Biochemist: The target is a bacterial four helix bundle protein.

Target sequence: MKVKKFEDLDSWKKARELANMIYQLTNQEKFKKDFRLSGQIRDAGGSAMHNIAKGFDAGSDAEFIRFLKISRRSASEVQSQLYLAMDQQYITLTQLQGAYEKATEVKRLINGLITYLRKTKK

Starting minibinder: MSKEEIKQAIPQALFNGDVEAVVKALKYLMKYEGASEEDKQKLEAIYAALKNTDPDDDEKNEKYFSQLIDLAMKFLKQ

Structural biologist: Every structure and outcome here is a computed prediction, plausible but not verified by measurement.

Biochemist: The first round makes F15Y/P55A in the binder. Phe15, in helix 1, rests against the target's Val3, Leu9, Leu113 and Tyr116. Pro55, in a loop, touches target Lys107 and Arg108, and its backbone hydrogen-bonds to Asn111. What does the pair do to the interaction?

Structural biologist: It tightens the predicted interaction, so this design becomes the incumbent, the one we build on. Both positions keep their contacts, and Tyr15 also reaches target Met1. That may help, but the replacements come together, so neither can take the credit.

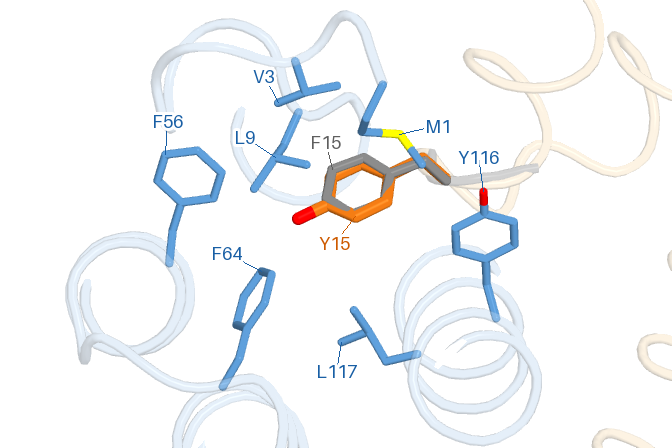
F15Y, with the old side chain gray, the new one orange, and target residues including Met1, Val3, Leu9 and Tyr116 blue. Here and below, any dashes link polar atoms that lie close in one sampled model; a bond that most other predictions lack is treated as absent in the text.

Biochemist: Next is N16L/A55T. Asn16, in helix 1, hydrogen-bonds to the backbone of target Asp10, while Ala55 sits against target Lys107, Arg108 and Asn111. Is binding better, or not?

Structural biologist: It's predicted to be far worse. Leu16 touches target Val3 and Asp8 but bonds to Asp10 only through its backbone. Thr55 shifts to target Thr104, and the binder's Thr53, Asp58 and Asn61 lose contacts. The loop seems dislodged, though either replacement could be responsible.

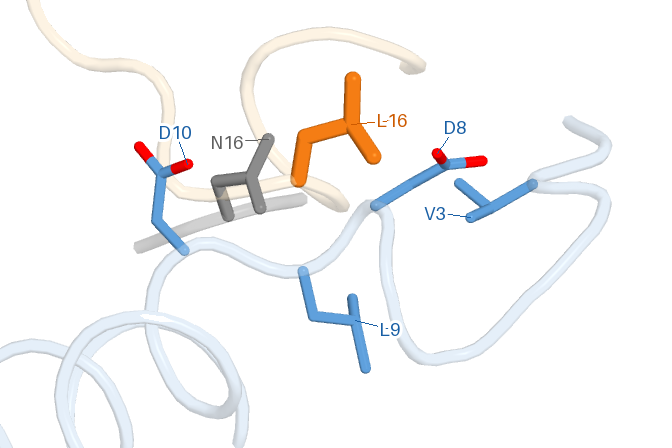
N16L beside target Val3, Asp8, Leu9 and Asp10.

Biochemist: Glu62, in helix 4, forms a salt bridge with target Arg118. Does E62K make the binder stickier?

Structural biologist: No, much less sticky in the model, which finds no reliable bound arrangement. Placing a positive lysine beside that arginine probably turns attraction into repulsion.

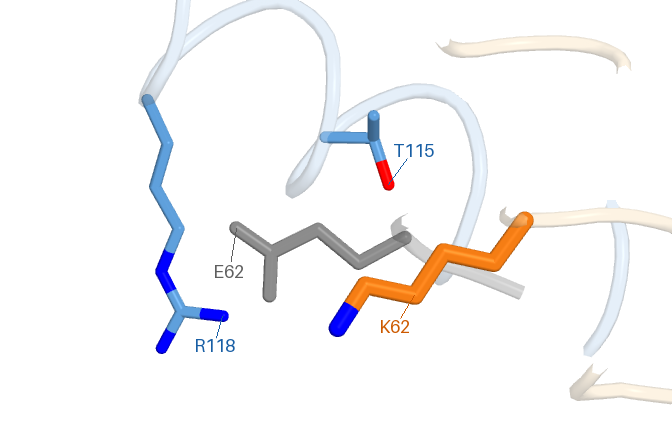
E62K near target Thr115 and Arg118.

Biochemist: Back to Asn16 and its bond to the backbone of target Asp10. Tell me what N16Q does to the interaction.

Structural biologist: It tightens the modelled interaction and joins the incumbent. Gln16 hydrogen-bonds to the backbones of target Asp8 and Asp10 and lies against Leu9. Binder Gln12 also takes over from Tyr15 in contacting target Met1. Glutamine's extra methylene probably lets its amide reach more of the exposed backbone.

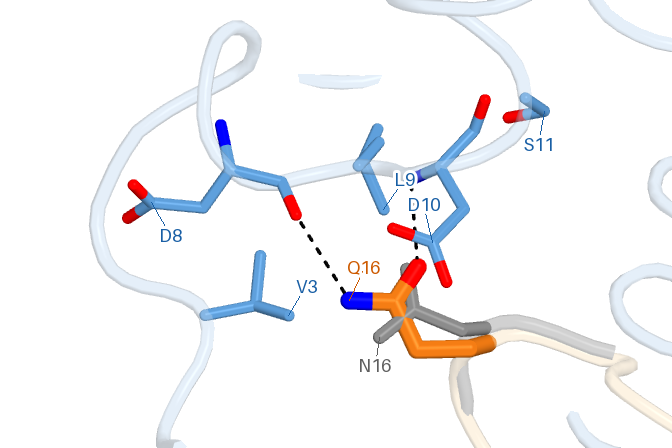
N16Q with target Val3, Asp8, Leu9, Asp10 and Ser11.

Biochemist: Gly17, in the loop after helix 1, only grazes target Arg108, Leu109, Gly112 and Leu113. Is binding better after G17S?

Structural biologist: No, the prediction is far worse. Ser17 hydrogen-bonds to the backbones of target Leu109 and Leu113, but binder Thr53 loses its bond to target Arg108, and binder Gln12 changes partners. The new bonds don't explain a loss. Perhaps even a small side chain crowds the target helix, or the turn needs glycine's flexibility.

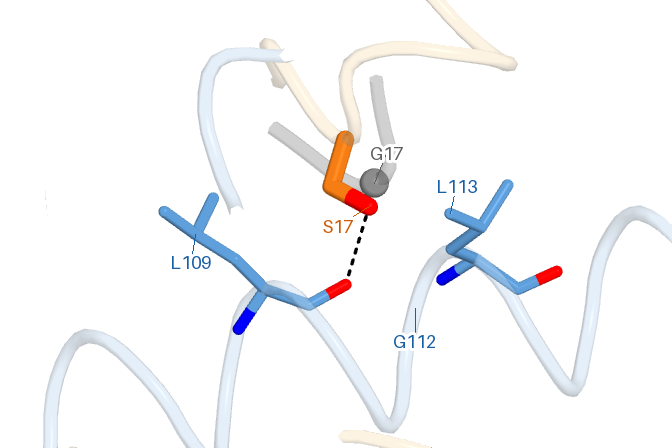
G17S facing target Leu109, Gly112 and Leu113.

Biochemist: E62Y replaces the glutamate that pairs with target Arg118. Does that make the binder stickier?

Structural biologist: No, about equally sticky by prediction, so the incumbent keeps Glu62. Tyr62 lies against target Thr115 and Arg118. Packing can apparently stand in for the salt bridge, which suggests that lysine's trouble is its positive charge.

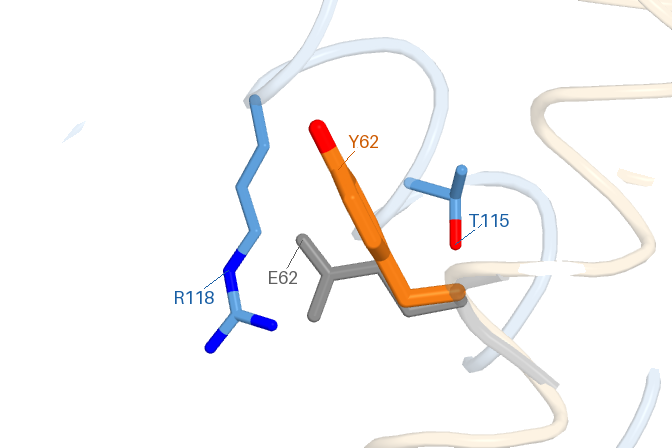
E62Y beside target Thr115 and Arg118.

Biochemist: Ala55 nestles against target Lys107 and Arg108, with its backbone bonded to Asn111. What does A55Y do to the interaction?

Structural biologist: It loosens the predicted interaction severely, leaving no trustworthy placement for the binder. I infer that this loop sits too close to the target helix to accommodate a large ring.

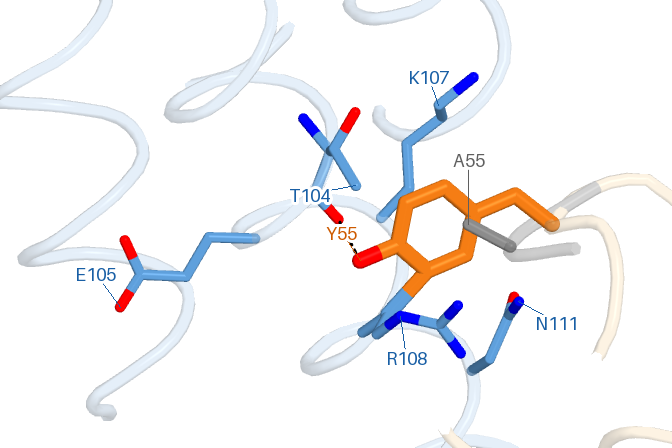
A55Y among target Thr104, Glu105, Lys107, Arg108 and Asn111.

Biochemist: Leu14, in helix 1, leans on target Tyr116. Is binding better after L14V, or not?

Structural biologist: Not better. The computed binding is worse. Val14 still touches that tyrosine, and binder Asp58 even gains a salt bridge with target Arg118, so the contacts offer no explanation. The shorter, beta-branched valine may cover the ring less well or suit the helix less.

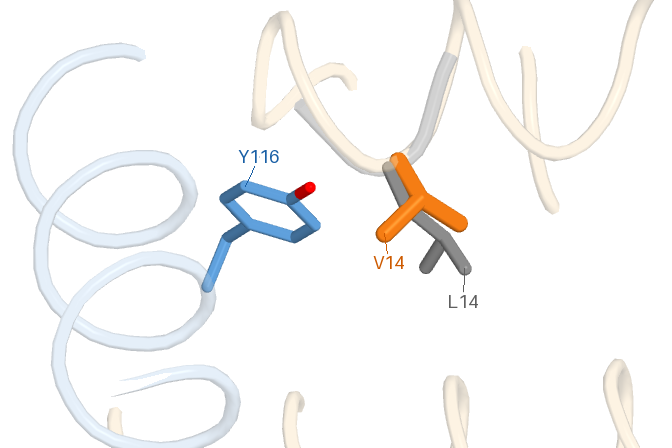
L14V next to target Tyr116.

Biochemist: Tyr15 sits among target Val3, Leu9, Leu113 and Tyr116. Does going back with Y15F make the binder stickier?

Structural biologist: No, it's expected to be about as sticky, and Tyr15 stays. Phe15 loses target Leu9 but keeps the other partners. In this background, the ring seems to matter more than the hydroxyl.

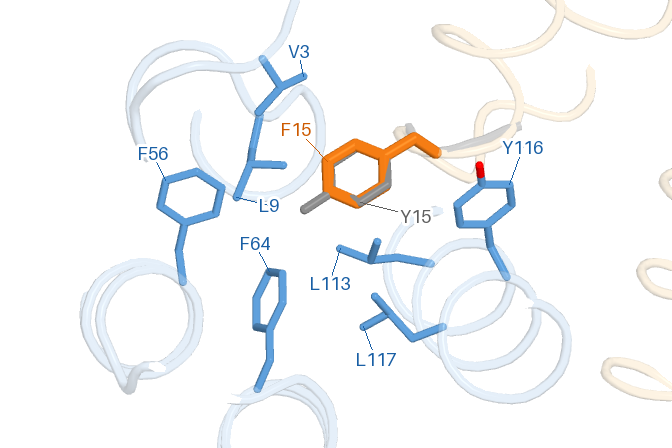
Y15F amid target residues including Val3, Leu9, Leu113 and Tyr116.

Biochemist: Ile69, in helix 4, contacts target Thr115, Tyr116 and Lys119. Say what I69V does to the interaction.

Structural biologist: It loosens it, according to the model. Of those partners, Val69 retains only Lys119. Being a methyl group shorter, it probably cannot span this patch of the target helix.

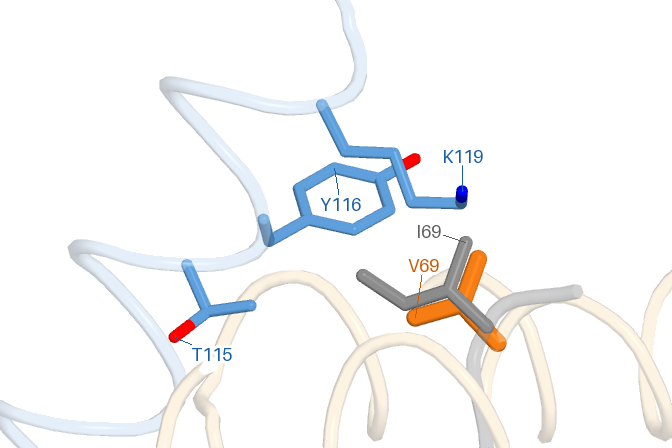
I69V opposite target Thr115, Tyr116 and Lys119.

Biochemist: In the incumbent, Leu50 of helix 3 just brushes target Arg108. Is binding better after L50K?

Structural biologist: No, predicted binding is much worse. Lys50 makes a backbone hydrogen bond to that arginine, but also brings a positive charge close to it. Repulsion likely outweighs the bond, and losing leucine may disturb the binder's own packing.

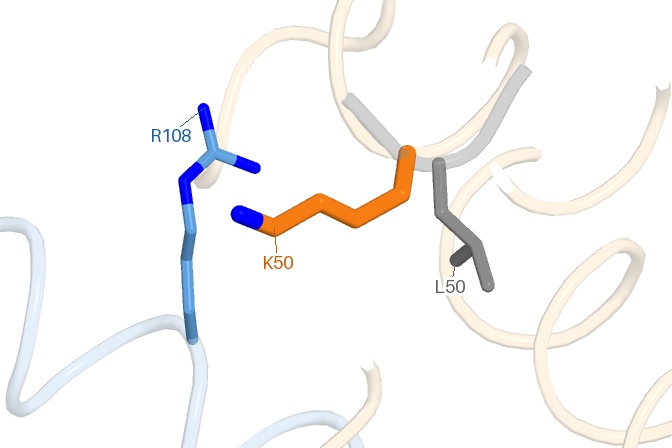
L50K near target Arg108.

Biochemist: I69W puts a larger residue where isoleucine meets target Thr115, Tyr116 and Lys119. Is the binder stickier for it?

Structural biologist: No, far less sticky in the prediction. Trp69 reaches target Thr120 but gives up Thr115, and binder Ser66 loses a hydrogen bond to target Lys119. Since valine also does worse and also loses target Thr115, the site seems to favor isoleucine's size and shape.

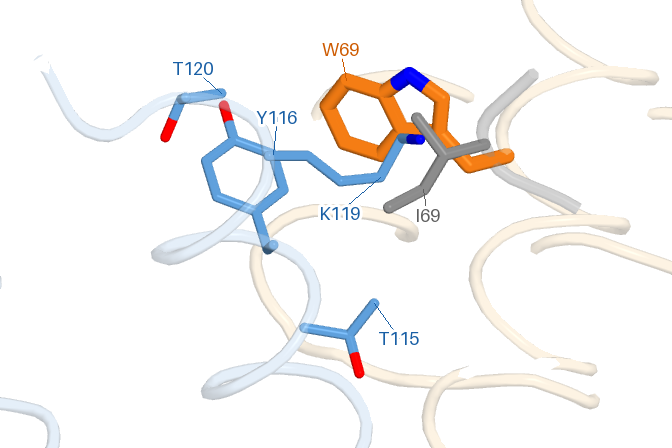
I69W with target Thr115, Tyr116, Lys119 and Thr120.

Biochemist: Now Y15F/Q16N. Tyr15 occupies the target's patch around Val3 and Tyr116, and Gln16 bonds to the backbones of target Asp8 and Asp10. What happens to the interaction?

Structural biologist: The modelled interaction loosens sharply. Phe15 keeps the patch and adds target Met1, but Asn16 loses target Asp8 and Leu9, and binder Gln12 lets go of Met1. Y15F alone changes little, so the shorter amide is the likelier cause, although the replacements may compound each other.

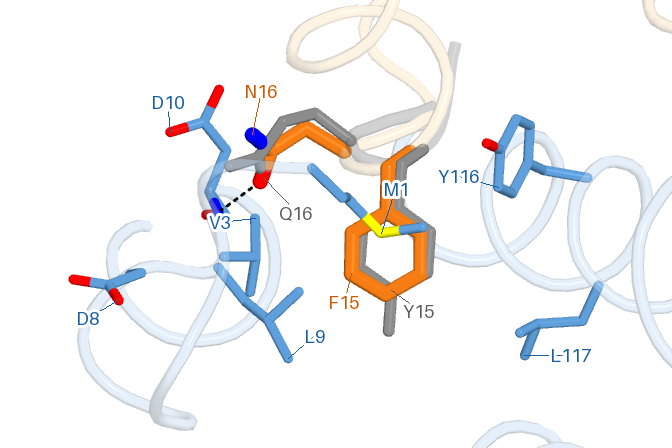
Y15F/Q16N with target residues including Met1, Val3, Asp8, Leu9, Asp10 and Tyr116.

Biochemist: Y15L/N61Y changes that same tyrosine along with Asn61, which touches target Asn111 from helix 4. Is binding better, or not?

Structural biologist: It's computed to be far worse. Leu15 misses target Leu9, while Tyr61 touches target Arg108 as well as Asn111. Phenylalanine can lose that leucine contact harmlessly, so I suspect the missing ring at 15 or the added bulk at 61. This round cannot separate them.

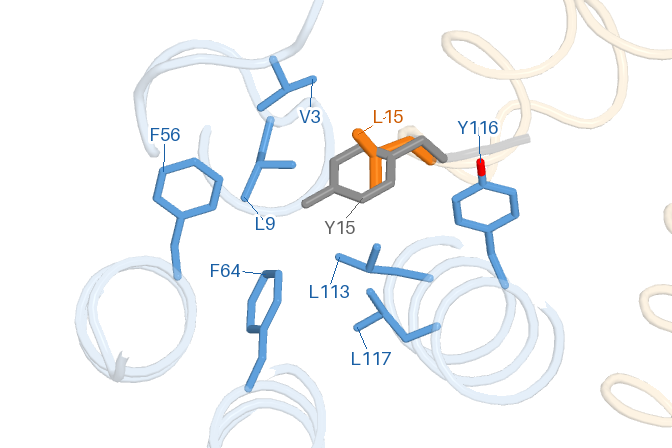
Y15L among target residues including Val3, Leu9, Leu113 and Tyr116.

Biochemist: Phe65, in helix 4, lies over target Gly112 and Thr115. Does F65Y make the binder stickier?

Structural biologist: Yes, it's predicted to be stickier, and the incumbent takes on Tyr65. Its partners are the same, so the contacts don't account for the gain. Possibly the ring still fills the space over the glycine while the hydroxyl suits a partly exposed edge.

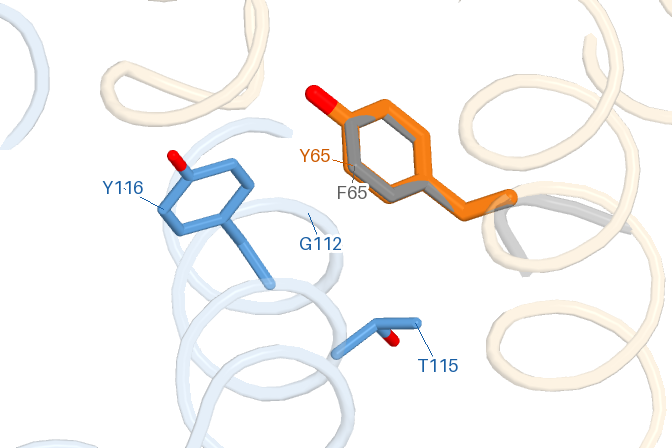
F65Y against target Gly112, Thr115 and Tyr116.

Biochemist: Pro11, in helix 1, has only a glancing contact with target Tyr116. What does P11E do to the interaction?

Structural biologist: Nothing notable. The predicted interaction holds, and the incumbent keeps proline. Glu11 finds no consistent partner on the target, presumably because it lies at the fringe of the interface.

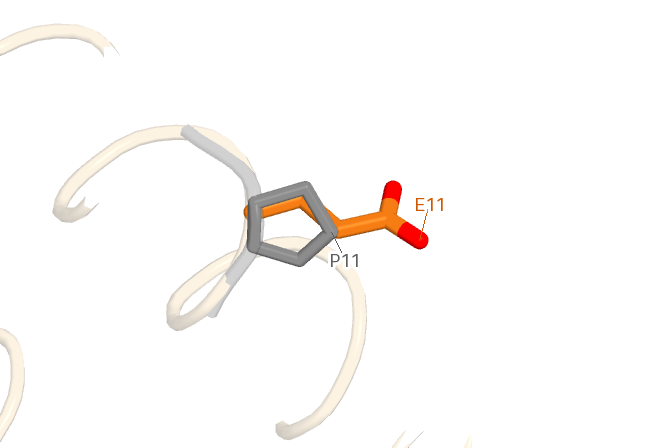
P11E, with no target residue near enough to be drawn.

Biochemist: Asn61 rests against target Asn111. Is binding better after N61T?

Structural biologist: No, it's worse in the model. Thr61 keeps that contact, but binder Ile69 loses target Thr115, and binder Gln12 and Ser66 lose their hydrogen bonds to target Met1 and Lys119, respectively. A beta-branched residue may subtly change how helix 4 sits.

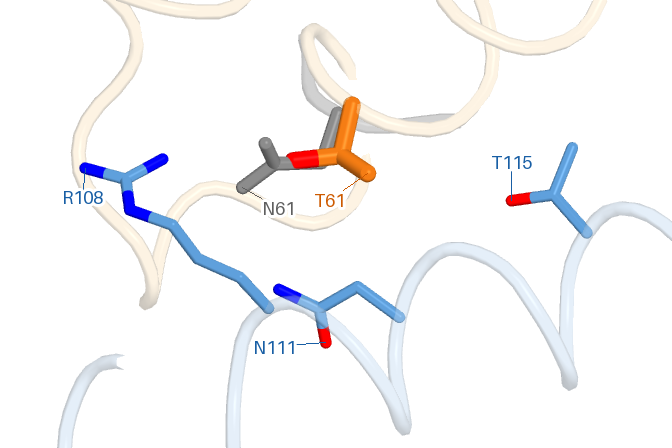
N61T near target Arg108, Asn111 and Thr115.

Biochemist: Which design comes out best overall?

Structural biologist: The one carrying F15Y/N16Q/P55A/F65Y. It is predicted to bind far better than the starting design, and its interface is modelled with confidence.

Final sequence: MSKEEIKQAIPQALYQGDVEAVVKALKYLMKYEGASEEDKQKLEAIYAALKNTDADDDEKNEKYYSQLIDLAMKFLKQ

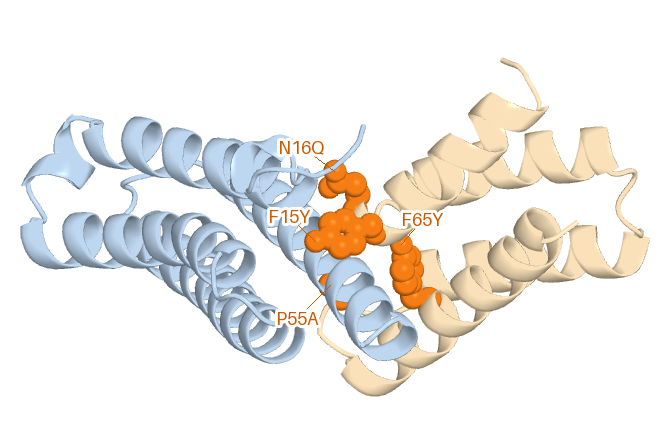
The final complex, with the target pale blue, the binder pale orange, and the side chains changed by F15Y/N16Q/P55A/F65Y as orange spheres.

Biochemist: So what does this target want from a binder?

Structural biologist: In helix 1, the predictions favor an aromatic ring at 15 against target Val3, Leu9, Leu113 and Tyr116, with leucine at 14 alongside. At 16 they favor glutamine, whose amide reaches the backbones of target Asp8 and Asp10. The binder's loops do best with glycine at 17 and a compact residue such as alanine at 55.

In helix 4, they favor tyrosine at 65 over target Gly112 and Thr115, isoleucine at 69, and asparagine over threonine at 61. The binder's acidic Asp56, Asp58, Glu62 and Asp70 pair with the target's Lys107, Arg72, Arg118 and Lys119, respectively, although tyrosine serves about as well at 62 and the other three are untested.

The predictions argue against lysine at 50 or 62 near the target's arginines, against added bulk at 17, 55 or 69, and against trimming 14 or 69 to valine. On this surface, an extra contact seems to be worth little if it disturbs the fit around it.